# Designing a minibinder for a Dyella Hsp90 ATPase activator homologue

The target is the Activator of Hsp90 ATPase homologue 1/2-like C-terminal domain-containing protein from Dyella.

Target sequence: MTESLVPECFTEAVHIAAPVAAVWGALASSEHMGAWMGDPSMDVRVETTWQVGTHFVVRGVHHVPFENSGVLLAFEPMKRLAYSHLSSLSGLPEEPSSYTTLDFVMEADGHGTLLSLSACGFPTESIYRHLRFYWAGTLEVFKRYVESNA

Starting binder: MEKIDEKILKEIAKYFGKYLSKDEKELYEKLIKKSKNKHLIAELLSGIKKQEKINKEEYIKRLFEFVFEFLLEEEQ

A model of the two together, with the target as the first chain:
Amino acid sequence: MTESLVPECFTEAVHIAAPVAAVWGALASSEHMGAWMGDPSMDVRVETTWQVGTHFVVRGVHHVPFENSGVLLAFEPMKRLAYSHLSSLSGLPEEPSSYTTLDFVMEADGHGTLLSLSACGFPTESIYRHLRFYWAGTLEVFKRYVESNA
Amino acid sequence: MEKIDEKILKEIAKYFGKYLSKDEKELYEKLIKKSKNKHLIAELLSGIKKQEKINKEEYIKRLFEFVFEFLLEEEQ
């Protein structure tokens, strides 16, 4: 049996022409997150109390109902948001090795904000390749969402 | 699932059709039906609607190349 070799982590970054407060407001908001993560037909909803250690869940409908479940790992206003992620559609058991960690870090950069996403822990190469492609595109969508609302 | 297969294949024909020969189309459809990662592919396809007009074309091209390679590697 040949084991798949995947990076432990990848990092993607974007420069956003908006203040850190605006970037944070769009990232750490269930309503905004639902808006930039999907289109209206997906009815994306984020369920969280914003308390570290509690459930962090993203639900929606894309061809079939999906639920991305995890735990809020960090909530540092205007600095860092992190949560774990496992898709209900992955077919993986609900155990620690099945989860991926998403870790957003922001800092002021001139008149804007540098936003970095580090994703770590990939149960399979397929999940790694999917998340890398997905977030590279989604960070650009997020950038435009924030800049359009600024 | 048969419903998800039909929806994915319809979107593939709509967005990727101009990049596929007849033989590639048949292979692509077979790979989609066999894939264990259909939900990941469907999620990426939904991202097309979120792209601005100019970025939409570039996103679709990159997505096509990604999905085709992804499916071929899944077979291995």

All structures and binding outcomes here are computed predictions, not experimental measurements.

## Ala42→Gly

Of the two, the starting binder and the Ala42→Gly variant, the better predicted binder is the variant. Ala42, in binder helix 3, rests against target His62 and His63, its backbone hydrogen-bonding to His62. Glycine shifts that bond to His63. Binder Ile8 also reaches His63, and binder Lys50 gains a hydrogen bond to target Thr138, so removing the methyl may let the binder settle more snugly. This becomes the working design.

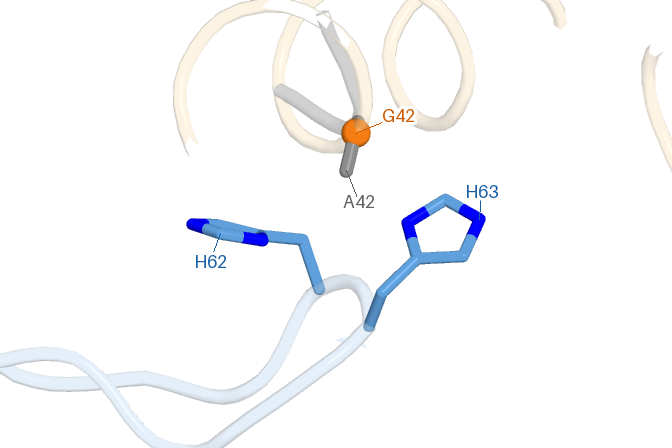
Ala42→Gly beside His62 and His63, with the old side chain gray, the new one orange and target residues blue. Each close-up shows one of several predicted models, with close polar atoms joined by dashes; the description keeps to bonds found in a majority of the models.

## Gln51→Tyr

My read on Gln51→Tyr is a large gain in predicted affinity. Further along helix 3, the glutamine only grazes target Gly137 and Val141. Tyrosine lies against both and hydrogen-bonds to the backbone of Gly137 and Thr138. Glycine leaves a helix surface exposed, which plausibly suits a flat ring with a polar tip. Tyr51 is carried forward.

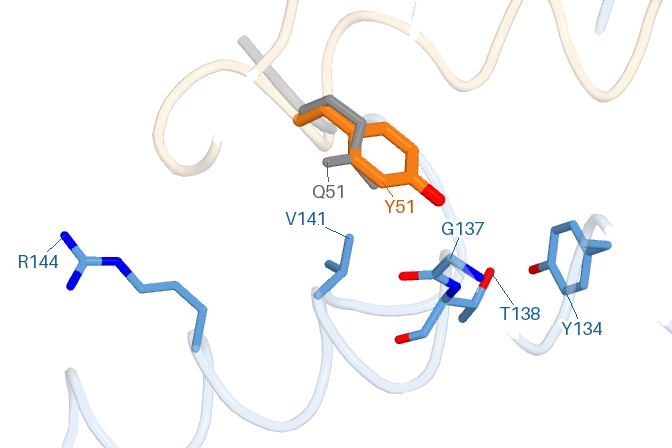
Gln51→Tyr with target Gly137, Thr138 and Val141.

## Lys50→Arg

Introduced into this binder, Lys50→Arg is a major setback for predicted binding. The helix 3 lysine lies against target Met37, Gly38 and Val141, hydrogen-bonding to the Met37 backbone and to Thr138. Arginine keeps the charge, yet the variant has no reliable docking, and the contacts don't explain why. Lys50 stays for now.

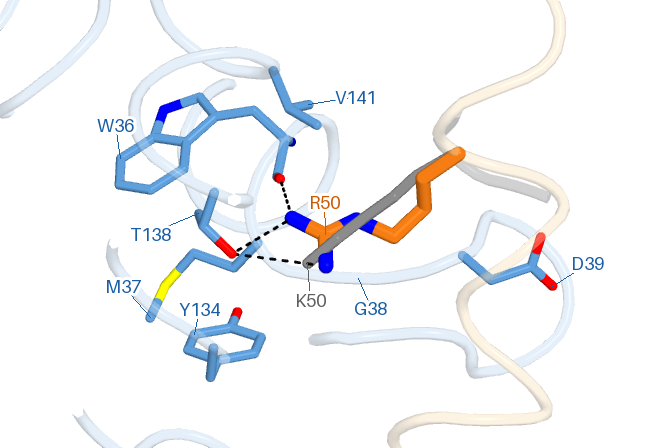
Lys50→Arg near target Met37, Gly38, Thr138 and Val141.

## Leu40→Ile/Ile54→Asn/Glu73→Gln

Between the working design and Leu40→Ile/Ile54→Asn/Glu73→Gln, the working design is predicted to bind far better. Leu40 in helix 3 touches target His130, Ile54 in the following loop covers Val141 and Arg144, and Glu73 in helix 4 meets Arg129. The variant cannot be placed with confidence. Making Ile54 polar could cost hydrophobic contact, but the three effects cannot be separated.

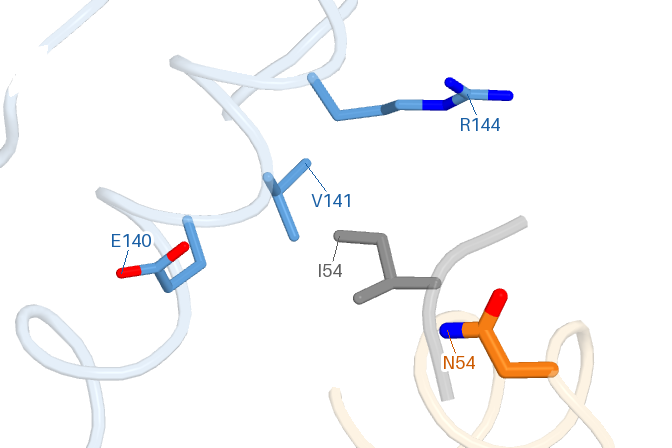
Ile54→Asn, laid onto the earlier pose, near target Glu140, Val141 and Arg144.

## Phe66→Glu

I read Phe66→Glu as a large loss in predicted affinity. Phe66, in helix 4, packs against target Arg129 and Phe133. Glutamate might seem a natural partner for the arginine, but no convincing complex emerges. This patch probably needs the ring's nonpolar surface more than a complementary charge.

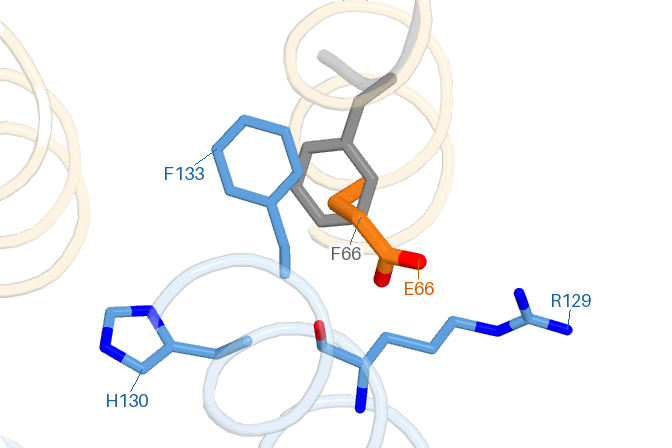
Phe66→Glu beside target Arg129, His130 and Phe133.

## Tyr59→Phe

In this binder, Tyr59→Phe sharply weakens predicted binding. Tyr59, also in helix 4, sits against target Phe133. Phenylalanine retains the ring, yet the binder's placement becomes uncertain. The missing hydroxyl makes no evident hydrogen bond to the target, so the contacts leave this unexplained.

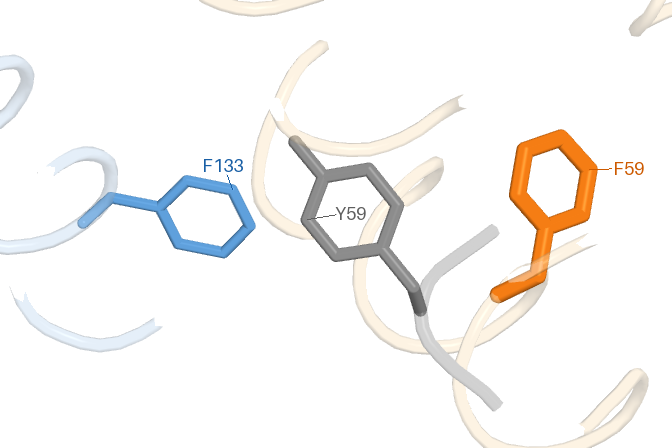
Tyr59→Phe, laid onto the earlier pose, beside target Phe133.

## Tyr51→Ser

Set against Tyr51→Ser, the working design is by far the better predicted binder. Serine keeps a hydroxyl but appears too short to reach the target, and the contacts with Gly137, Thr138 and Val141 disappear. Binder Ser46 also loses target His62, and binder Lys50 loses Val141, although binder Glu43 gains packing against His130. Tyr51 seems to help seat the whole helix.

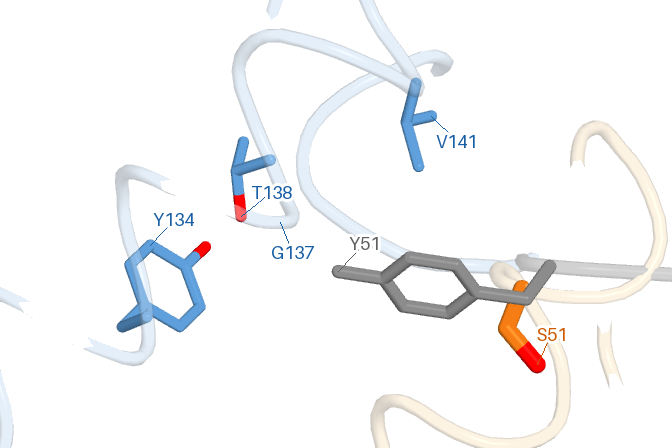
Tyr51→Ser with target Gly137, Thr138 and Val141.

## Leu40→Ile/Ser46→Ala/Lys50→His

My reading of Leu40→Ile/Ser46→Ala/Lys50→His is a steep drop in predicted affinity. All three lie in helix 3. Ser46 nestles against target Met42 and His62 and hydrogen-bonds to His63, a bond alanine's side chain cannot make. Histidine lacks Lys50's reach toward Met37 and Thr138, and isoleucine changes the shape facing His130. The variant has no dependable pose, and no single mutation can be blamed.

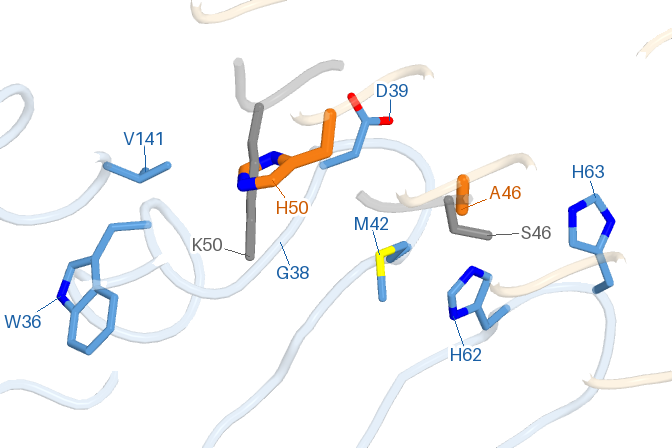
Lys50→His and Ser46→Ala near target Gly38, Met42, His62, His63 and Val141.

## Lys49→Leu

Placed in this binder, Lys49→Leu is a severe setback for computed binding. Lys49, in helix 3, lies against target Asp39, and with leucine no clear binding mode remains. A greasy side chain is presumably a poorer neighbor for that carboxylate than a positive one.

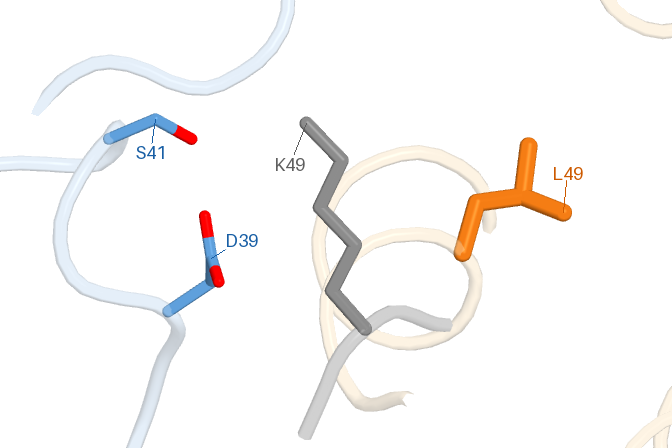
Lys49→Leu, laid onto the earlier pose, near target Asp39 and Ser41.

## Tyr51→Met

Of the working design and Tyr51→Met, the working design has much the stronger predicted binding. Methionine is long and could in principle cover target Val141, but the variant finds no reliable position. It has neither the flat ring nor the hydroxyl that tyrosine presents to Gly137 and Thr138, and either may matter.

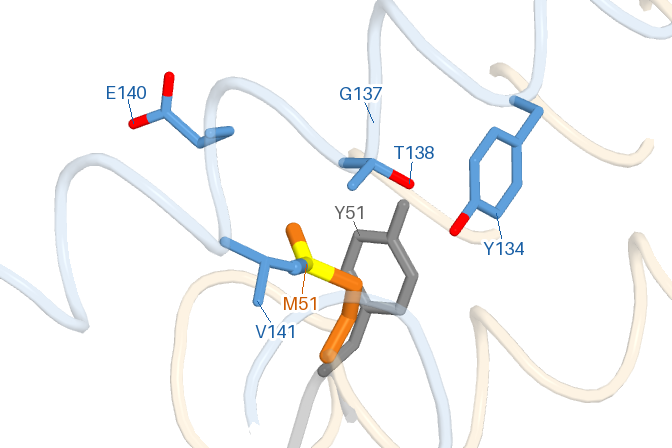
Tyr51→Met near target Gly137, Thr138 and Val141.

## Glu43→Lys

For Glu43→Lys, my read is a large predicted loss of affinity. Glu43, in helix 3, touches target His62 and hydrogen-bonds to His130. Reversing the charge leaves the complex poorly defined. A carboxylate can accept a hydrogen bond from histidine, whereas lysine can only donate, a likely mismatch here.

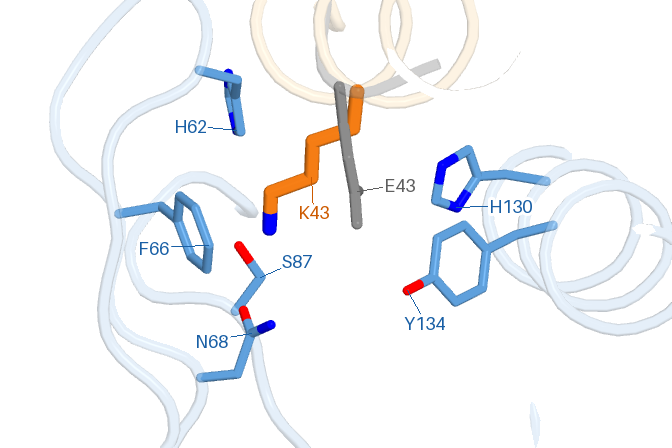
Glu43→Lys, laid onto the earlier pose, near target His62, His130 and Tyr134.

## Tyr51→Leu

Introduced here, Tyr51→Leu is much worse for predicted binding. Leucine offers nonpolar bulk for target Val141 but cannot hydrogen-bond to the Gly137 and Thr138 backbone, and the docking becomes unreliable. Taken with glutamine, serine and methionine, this suggests that the site wants reach, a ring and a polar tip together.

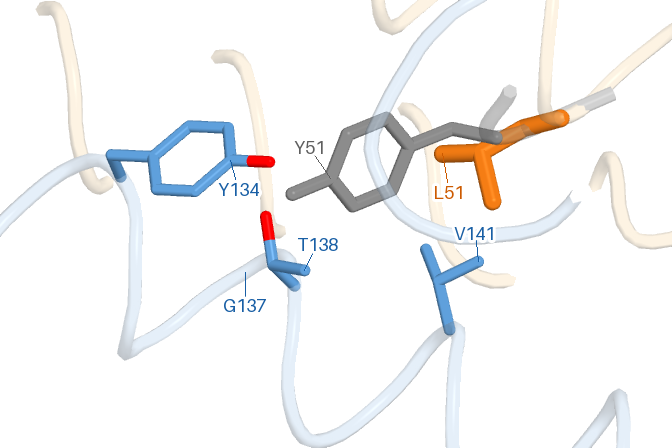
Tyr51→Leu near target Gly137, Thr138 and Val141.

## Lys7→Thr

Between the working design and Lys7→Thr, neither is clearly the better predicted binder. Lys7, in helix 1, touches target His63 and hydrogen-bonds to its backbone. Threonine keeps the touch and loses the bond, which apparently contributes little. The working design retains lysine.

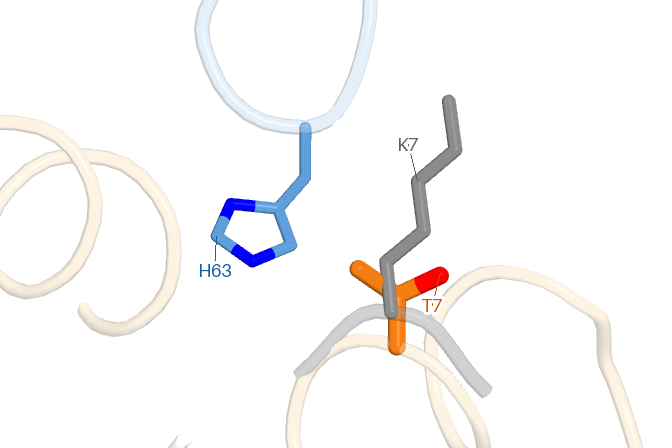
Lys7→Thr beside target His63.

## Tyr28→Phe/Lys50→Arg/Glu73→Ser

I read Tyr28→Phe/Lys50→Arg/Glu73→Ser as a gain in predicted affinity. Arg50 preserves the lysine's contacts, adds a hydrogen bond to the backbone of target Trp36 and reaches Asp39, as suits a broad guanidinium group. Position 28, in helix 2, has no lasting target contact with either ring, and Ser73 only brushes Arg129, where glutamate packed.

Arg50 alone was strongly disfavored, so its fit apparently depends on one or both companions, in a way the contacts don't reveal. All three enter the working design.

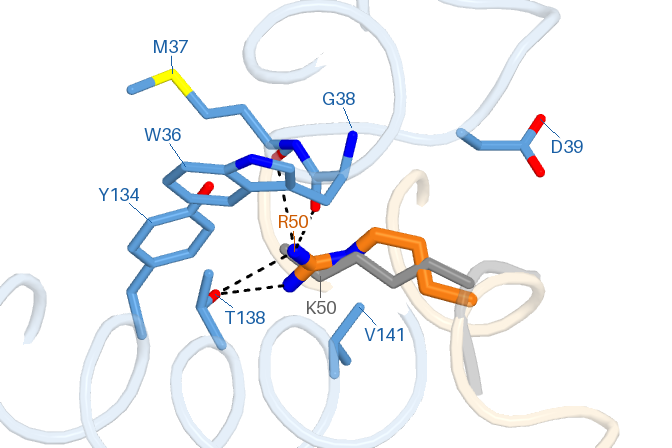
Lys50→Arg with target Trp36, Met37, Gly38, Asp39, Thr138 and Val141.

## His39→Ile/Arg50→Lys/Tyr51→Met

In the updated binder, His39→Ile/Arg50→Lys/Tyr51→Met is a major setback for predicted binding. His39, in helix 3, rests on target Leu89 and hydrogen-bonds to its backbone, which isoleucine's side chain cannot do. The other mutations remove the guanidinium near Trp36 and the ring over Gly137, and no credible pose remains. Met51 was already damaging alone, but each mutation's share here is unknown.

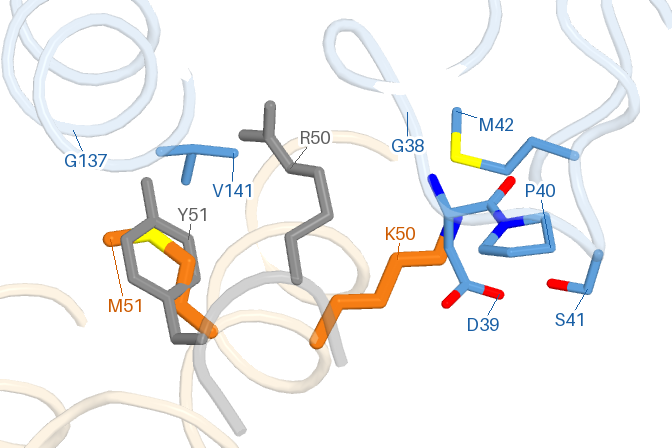
Arg50→Lys and Tyr51→Met, laid onto the earlier pose, near target Gly38, Asp39, Gly137 and Val141.

## Arg62→Ile

Compared with Arg62→Ile, the working design is predicted to bind far better. Arg62, in helix 4, only skims target Phe133, yet the isoleucine variant cannot be docked reliably. So faint a contact hardly explains this, though a β-branched residue might unsettle the helix. Arg62 stays.

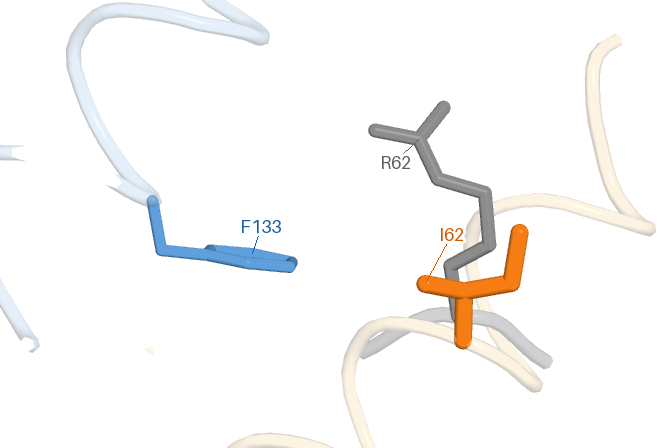
Arg62→Ile, laid onto the earlier pose, beside target Phe133.

## The final design

The best design carries Tyr28→Phe/Ala42→Gly/Lys50→Arg/Gln51→Tyr/Glu73→Ser. It has a confidently modelled interface and is predicted to bind far better than the starting binder.

Final sequence: MEKIDEKILKEIAKYFGKYLSKDEKELFEKLIKKSKNKHLIGELLSGIKRYEKINKEEYIKRLFEFVFEFLLSEEQ

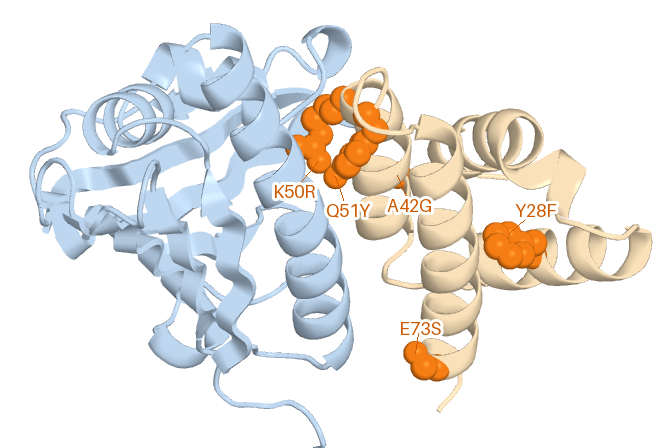
The final complex, with the target pale blue, the binder pale orange and side chains that differ from the start as orange spheres.

## What this target wants

The predictions favor a binder anchored by helix 3. Tyrosine at binder position 51 matters most clearly, covering target Gly137 and Val141 and hydrogen-bonding to the backbone. Position 50 suits a long, positive hydrogen-bond donor reaching target Met37 and Thr138, with arginine favored only in the company of Phe28 and Ser73. Glycine is preferred to alanine at position 42, by target His62 and His63. Binder Glu43 offers an acceptor to His130, and binder Lys49 a positive charge to Asp39.

Target Phe133 gathers a largely nonpolar cluster of binder Leu44, Tyr59, Leu63 and Phe66. Binder His39, Leu40, Ser46 and Ile54 also line the interface, though none was mutated alone, while position 7 tolerates threonine.

The predictions argue against shorter or nonaromatic residues at binder position 51, an acid at 66, charge reversal at 43, and aliphatic replacements at 49 or 62. Even removing the Tyr59 hydroxyl is disfavored, so a conservative mutation cannot be assumed harmless.